An arginine projects from a loop at the edge of this site on holo-[acyl-carrier-protein] synthase from an Actinomycetes bacterium. Next to it lies a glutamate, and beyond this charged pair stretch β-strands bearing both hydrophobic and hydroxyl side chains. A 66-residue minibinder meets this surface with a helix, two strands and its N-terminal loop.

Target sequence: MSQLPGVGIDLLEISRLEVALKRRPGLKLRLFDPGEIEFCERSRRPARQLATRFCAKEATIKALGLRSANMRDIVVCGGGMEPPRILLKGHAARVARDNGVSVSISLTHERGMAAAVAVTTRP

Starting binder: RRFASLRVELTPDDELRVSFEGGDVTVSERGRSLRFGDVPPDLSEEEIEILARMAKRAMKIVLASQ

Predicted complex (target, then binder):
Amino acid sequence: MSQLPGVGIDLLEISRLEVALKRRPGLKLRLFDPGEIEFCERSRRPARQLATRFCAKEATIKALGLRSANMRDIVVCGGGMEPPRILLKGHAARVARDNGVSVSISLTHERGMAAAVAVTTRP
Amino acid sequence: RRFASLRVELTPDDELRVSFEGGDVTVSERGRSLRFGDVPPDLSEEEIEILARMAKRAMKIVLASQ
């Protein structure tokens, strides 16, 4: 039985994330792994890096068909000199394992917008 | 969130359709062709270009995984 890959795409105005993080103390740690925060904060433009990672998490949720997910369970690794990748934890990891898939991503930002795509892939 | 309704479907005919409120874009010919359906008048040129690029990237990843 052939199964088509799951695909997710998400776009976000970077300023919308910035506003949300300022309005809700603690939201940053609810959405991002401490390592993600450390990486993004070292960047010349942290808001852009945080926004693309948020889009990557949303795109991954869509690609895996999750009804809900803990954003901390979807971690973006790399993205500096290395291509970005997804590390899954918890429920997201179990869904990916049960379906025999990994998740591949691509990120971009342009003119105040962040975007990401996620695709499920089989070994 | 503005793009919460954004959905992606890979068809059996190897086309990838990205659907959003009031519009869609289809990637075909293994990522080399784009076709827009309706597009909401309030969607900016930048948003359209980004959606198109991400849809083509999605198709390239799908093809590489086959």
């Amino acid at each position: 039985m052939s199964q088509l890959p799951g695909v997710g795409i998400d776009l976000l105005e970077i300023s919308r994330l910035e506003v949300a993080l300022k309005r809700r103390p603690g939201l940053k740690l609810r959405l991002f792994d401490p390592g993600e925060i450390e990486f993004c904060e070292r960047s010349r433009r942290p808001a852009r890096q945080l926004a693309t990672r948020f889009c990557a998490k949303e795109a991954t949720i869509k690609a895996l068909g999750l009804r809900s997910a803990n954003m901390r369970d979807i971690v973006v690794c790399g993205g500096g000199m290395e291509p970005p990748r997804i590390l899954l934890k918890g429920h997201a990891a179990r869904v990916a394992r049960d379906n025999g898939v990994s998740v591949s991503i691509s990120l971009t930002h342009e003119r105040g917008m962040a975007a990401a795509v996620a695709v499920t892939t089989r070994p | 969130r503005r793009f919460a309704s954004l959905r992606v479907e890979l068809t059996p005919d190897d086309e990838l359709r990205v659907s959003f409120e009031g519009g869609d874009v289809t990637v075909s010919e293994r990522g080399r062709s784009l076709r827009f359906g309706d597009v909401p008048p309030d969607l900016s040129e930048e948003e359209i270009e980004i959606l198109a690029r991400m849809a083509k990237r999605a198709m390239k990843i799908v093809l590489a995984s086959q």

Nothing here is measured in a laboratory: every structure and every outcome is computed. Each trial mutates the parent, meaning the best binder so far, and is compared with it.

## Trial 1: E46A/R57K

Versus the parent, E46A/R57K is predicted to bind about equally well, so the starting design stays. Both positions lie on the binder's helix. Ala46 gives up a salt bridge to target Arg111 but still touches it. Lys57 keeps arginine's hydrogen bond to target Ser106 and trades the one to the Leu107 backbone for packing against Thr108. Neither lost bond appears essential, although opposing effects could cancel.

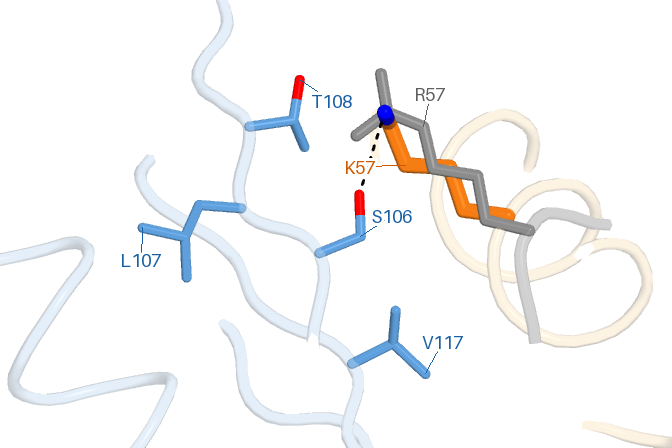
R57K near target Ser106, Leu107 and Thr108, with the old side chain gray, the new one orange and target residues blue. Dashes in these pictures mark polar contacts in a single prediction; the description keeps to bonds found in a majority of the models.

## Trial 2: A4I/V8A

A4I/V8A makes predicted binding stronger, and this variant becomes the parent. In the binder's first strand, Ala8 retains valine's contacts with target Val7 and Ile9 but leaves Gly8. In the loop, Ala4 grazes target Lys62, whereas Ile4 has no steady partner. Binder Leu6 gains packing on target Asp10 and a backbone hydrogen bond to Lys62. A smaller residue 8 may let this segment settle closer, but the mutations are not tested separately.

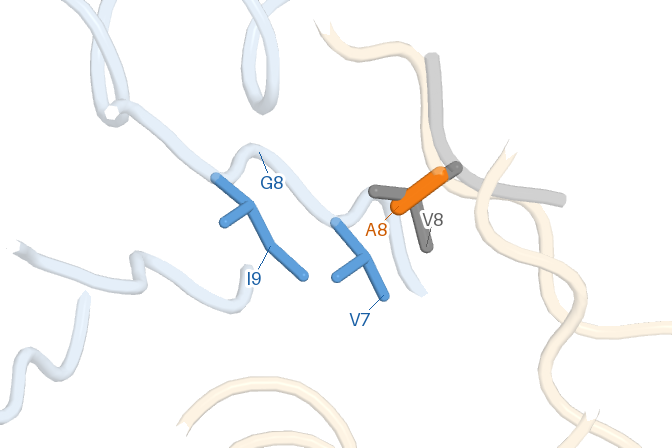
V8A beside target Val7, Gly8 and Ile9.

## Trial 3: L10E/R57N

For L10E/R57N, the computed consequence is a large loss in binding, and the parent stays. Strand residue 10 exchanges leucine's contact with target Pro5 for one with Leu4, bringing a charge to a nonpolar patch. Asn57 loses arginine's hydrogen bonds to target Ser106 and Leu107. Asparagine is probably too short to reach where arginine and lysine can, though either mutation could cause the loss.

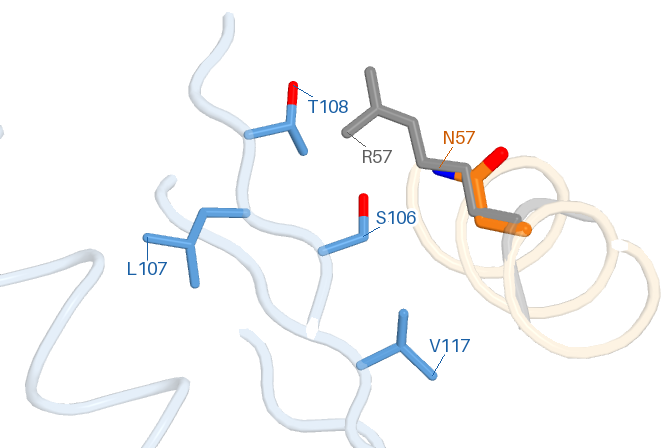
R57N facing target Ser106, Leu107, Thr108 and Val117.

## Trial 4: F3R/V27A/S65N

Against the parent, F3R/V27A/S65N is predicted to bind far worse and is dropped. Phe3 only brushes target Leu11, while Arg3 packs on target Phe54 and forms a salt bridge with Glu58. Residue 65, ending the helix, touches target Thr121 either way. Residue 27, in the third strand, has no steady target contact, so trimming it might instead weaken the binder's fold. A new salt bridge does not guarantee improvement.

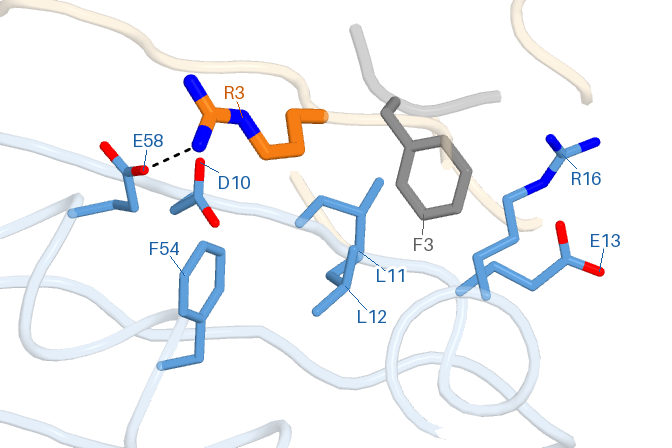
F3R with target Leu11, Phe54 and Glu58 among the surrounding residues.

## Trial 5: A8T/R53K

A8T/R53K makes modelled binding weaker, so the parent is kept. Lys53, on the helix, preserves arginine's salt bridge to target Glu110. Thr8 loses alanine's packing on target Val7 and Ile9, and binder Leu6 and Val18 also leave Ile9. Position 8 is the likelier cause: threonine is branched like valine, and adds a hydroxyl beside hydrophobic partners.

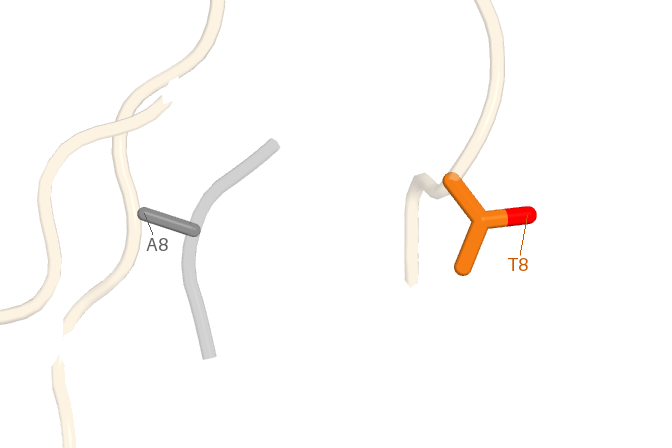
A8T, with the old binder laid onto the new pose and no target residue near enough to draw.

## Trial 6: E46L/E49D/S65L

The predicted effect of E46L/E49D/S65L, all on the helix, is a large loss, and none is retained. Leu46 spreads over target Glu110, Arg111 and Met113 but cannot form glutamate's salt bridge. Shortening residue 49 removes another bridge to target Arg111, along with a like-charge approach to Glu110. Leu65 still touches target Thr121. Losing both of these acidic partners for Arg111 may cost more than the added packing repays.

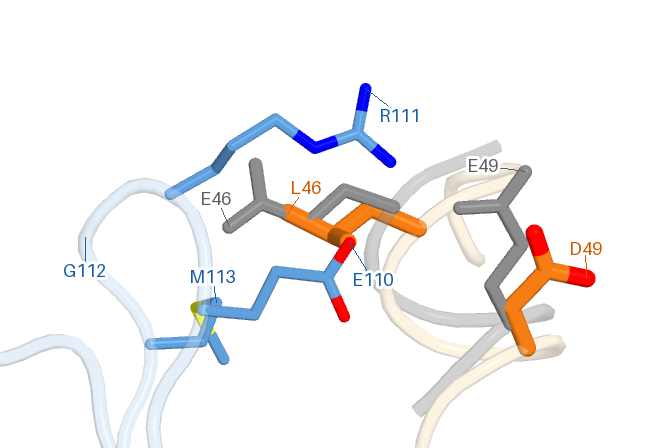
E46L/E49D beside target Glu110, Arg111 and Met113.

## Trial 7: A58G

Compared with the parent, A58G is expected to bind far worse and is discarded. Ala58 rests its methyl group on target Val117; with glycine, no reliable complex is predicted. This single mutation removes a hydrophobic contact and introduces a residue that tends to destabilize helices. Both effects may contribute.

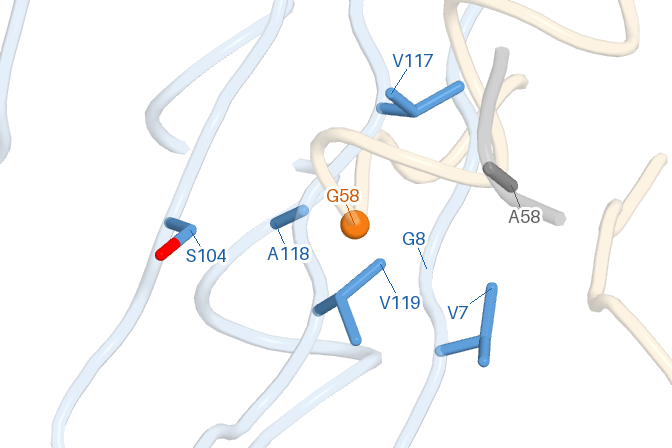
A58G laid onto the parent's pose, near target Val7, Val117 and Val119.

## Trial 8: F3V/M54F

F3V/M54F makes predicted binding much weaker, leaving the parent in place. The model cannot place this variant with confidence. In the parent, Phe3 scarcely meets target Leu11, whereas helix residue Met54 fits against target Thr108, Ala115, Ala116 and Val117. Position 54 is therefore the stronger suspect, since a rigid ring may not fit where flexible methionine does.

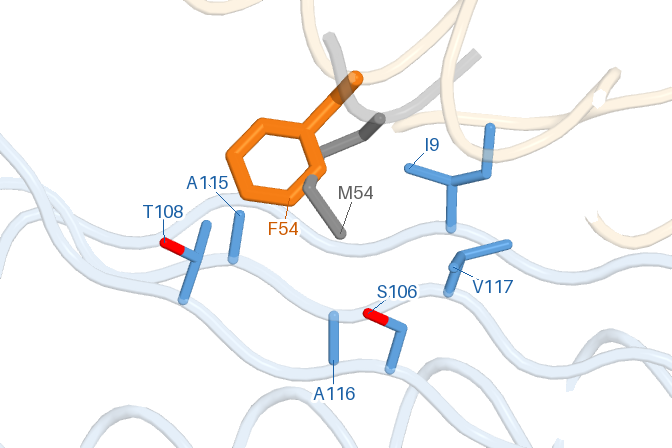
M54F among target Ile9, Thr108, Ala115 and Val117.

## Trial 9: E47A

E47A has essentially no computed consequence for binding, and the parent keeps its glutamate. On the helix, Glu47 lightly touches target Leu11 and Met113, and Ala47 grazes only Leu11. A carboxylate has little to offer these nonpolar neighbors, which may explain why it is dispensable.

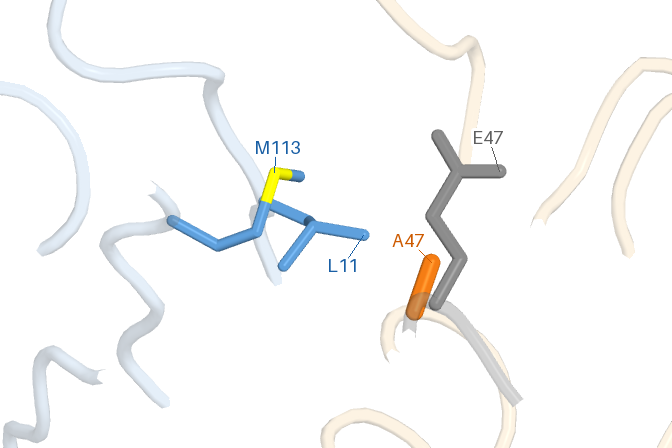
E47A next to target Leu11 and Met113.

## Trial 10: L10R/E47D/I50G

Relative to the parent, L10R/E47D/I50G is predicted to bind far worse and is set aside. No dependable pose emerges. Leu10, which lies on target Pro5, becomes charged, and helix residue Ile50 loses the side chain that covers target Leu11 and Met113. Given trial 9, shortening Glu47 is probably the least of the three changes.

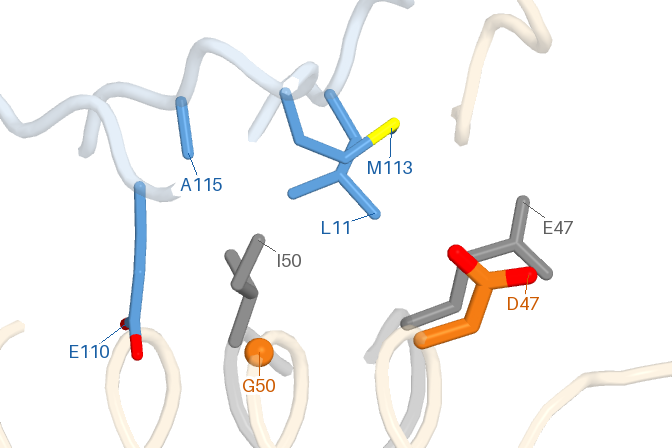
I50G/E47D laid onto the parent's pose, near target Leu11, Glu110 and Met113.

## Trial 11: R2S/D24E/E46A

R2S/D24E/E46A weakens predicted binding, and the parent stays. Ser2 loses arginine's faint contacts with target Glu13 and Met113, strand residue 24 has no steady partner either way, and Ala46 gives up the salt bridge to target Arg111. The binder shifts, breaking the Leu6 contacts with target Asp10 and Lys62. E46A is tolerated in trial 1, so blame cannot simply go to the salt bridge.

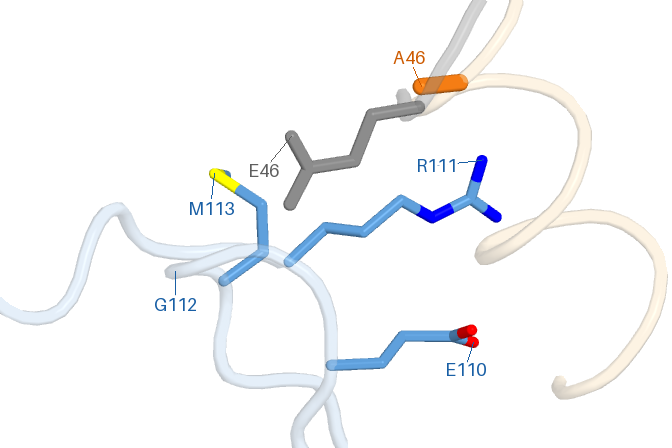
E46A beside target Glu110, Arg111 and Met113.

## Trial 12: L16R

L16R brings a computed loss in binding and is not kept. Leu16, in the binder's second strand, packs on target Val7, while arginine finds no steady contact. The pose shifts, and binder Leu6 and Ala8 lose contacts with the target. A charged side chain probably suits this hydrophobic spot poorly.

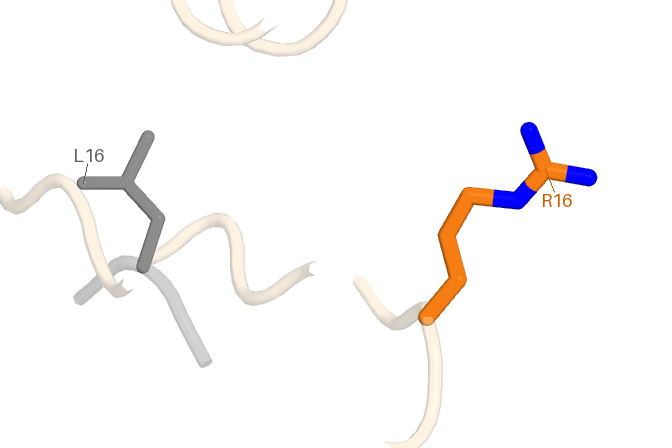
L16R, with the old binder laid onto the new pose and no target residue within drawing range.

## Trial 13: L43V/E46S/S65N

Versus the parent, L43V/E46S/S65N is predicted to bind better and takes its place. Loop residue 43 has no steady target contact before or after. Ser46 touches target Arg111 without a salt bridge. Asn65 keeps serine's contact with target Thr121 and adds a hydrogen bond to the Arg122 backbone. Binder Met54 also gains target Ser106 and Leu107, and binder Ile61 gains target Ser104. The helix may be better seated, but no single mutation can take the credit.

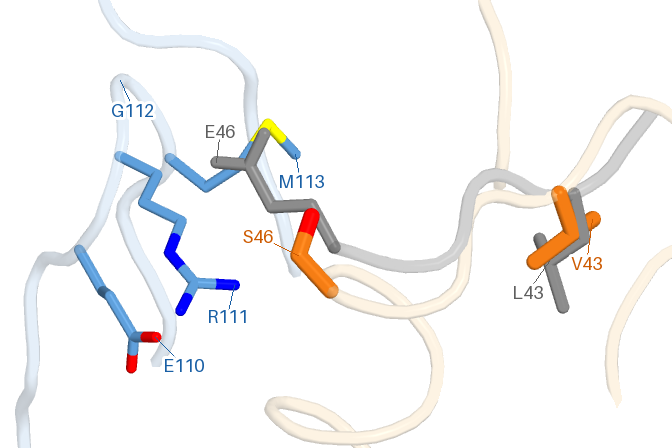
E46S/L43V, with target Glu110, Arg111 and Met113.

## Trial 14: S19R

S19R makes modelled binding much weaker and is dropped. Neither serine nor arginine at this second-strand position contacts the target steadily. Yet the pose shifts: binder Leu6 leaves target Asp10 and Lys62, and binder Arg53 approaches the like-charged target Arg111. Direct contacts do not explain why this mutation moves the binder.

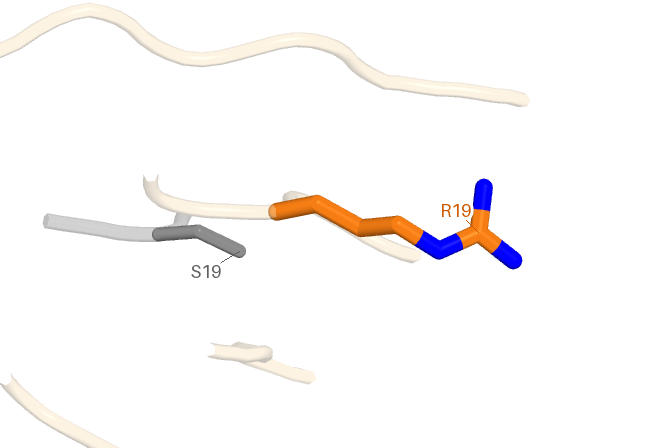
S19R, with no target residue close enough to show.

## Trial 15: L51I/R53K

The predicted consequence of L51I/R53K is a gain in binding, and both helix mutations carry forward. Ile51 packs on target Leu11, as leucine does. Lys53 keeps the salt bridge to target Glu110 and adds a hydrogen bond to Thr108. That bond may help, although it is not seen with R53K in trial 5, and isoleucine's shape could matter too.

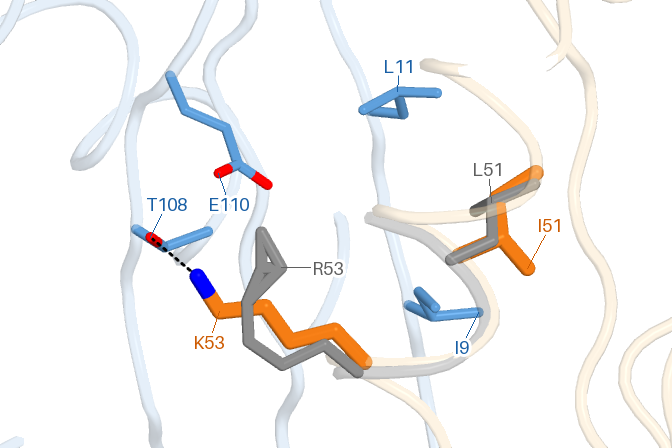
R53K/L51I facing target Ile9, Leu11, Thr108 and Glu110.

## Trial 16: R2L/I51L

Against the parent, R2L/I51L is expected to bind far worse and is discarded. Leu2 replaces a backbone hydrogen bond to target Arg16 with packing on target Leu12 and Arg16. Residue 51, leucine again, still meets target Leu11. The binder's N-terminus gains further contacts, while its Leu6 leaves target Asp10. The contacts do not readily account for so large a loss.

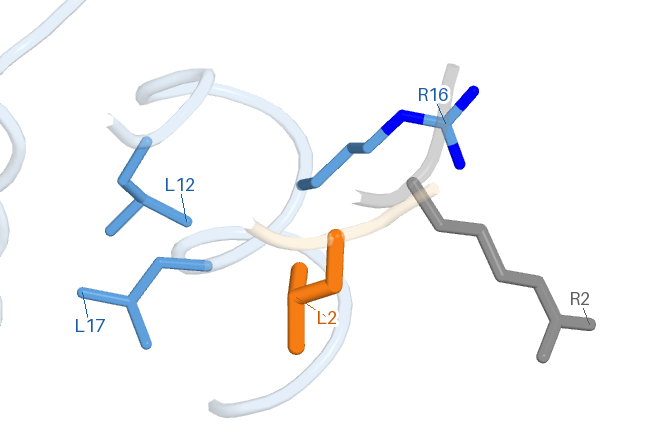
R2L near target Leu12, Arg16 and Leu17.

## Trial 17: F3R

F3R makes predicted binding stronger and is kept. Phe3 packs on target Arg16, whereas Arg3 has no steady target contact, so no new interaction explains the gain. An exposed loop position may simply suit a charged residue. F3R and S65N have now each appeared in an improved design, which casts suspicion on V27A in trial 4, though the parents differ.

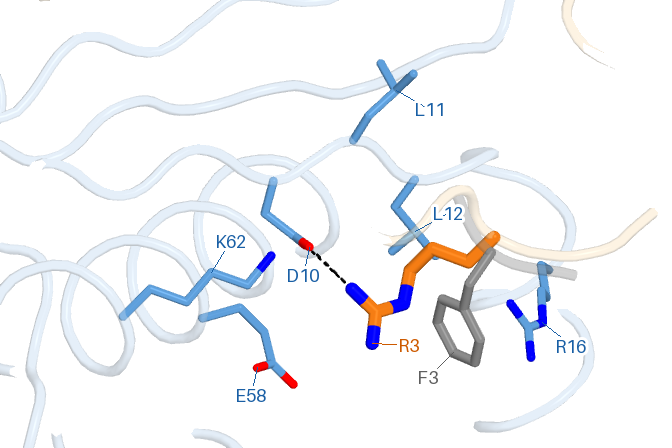
F3R with target Leu11, Arg16, Glu58 and Lys62 among the residues drawn.

The best design overall is this last variant, carrying F3R/A4I/V8A/L43V/E46S/L51I/R53K/S65N. It is predicted to bind far better than the starting design, with a confidently modelled interface.

Final binder: RRRISLRAELTPDDELRVSFEGGDVTVSERGRSLRFGDVPPDVSESEIEIIAKMAKRAMKIVLANQ

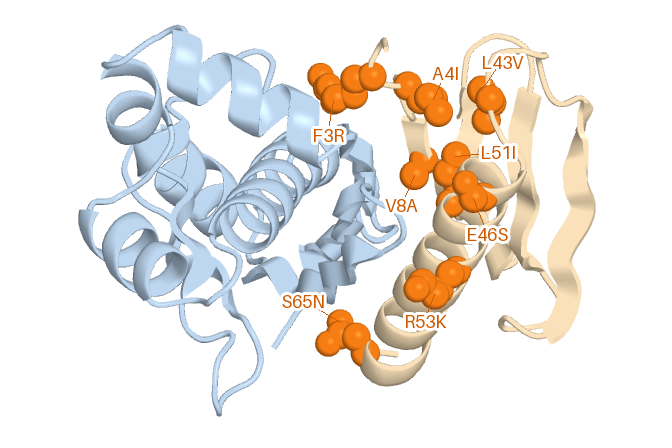
The final complex, with the target pale blue, the binder pale orange and side chains that differ from the start as orange spheres.

The predictions favor a hydrophobic helix face against the target's strands. Flexible Met54 occupies the center, over target Ile9, Ser106 to Thr108 and Ala115 to Val117. Around it, binder Ile50 and Ile51 cover target Leu11, Ala58 meets target Val117, and Ile61 and Val62 meet target Val119. Alongside, binder Leu6, Ala8, Leu10, Leu16 and Val18 supply nonpolar contacts to the target's stretch from Pro5 to Asp10.

At the polar margin, the models favor long, positive side chains: binder Lys53 for target Glu110 and Thr108, and Arg57, or perhaps lysine, for target Ser106. Small polar residues are accommodated at binder positions 46 and 65, and target Arg111 needs no salt bridge from position 46.

The clearest predicted penalties come from glycine at binder position 58 and arginine at 16 or 19. Less certainly, because they come with other mutations, the predictions also disfavor glycine at 50, an aromatic ring at 54, a short side chain at 57, threonine at 8, charge at 10 and replacing Arg2.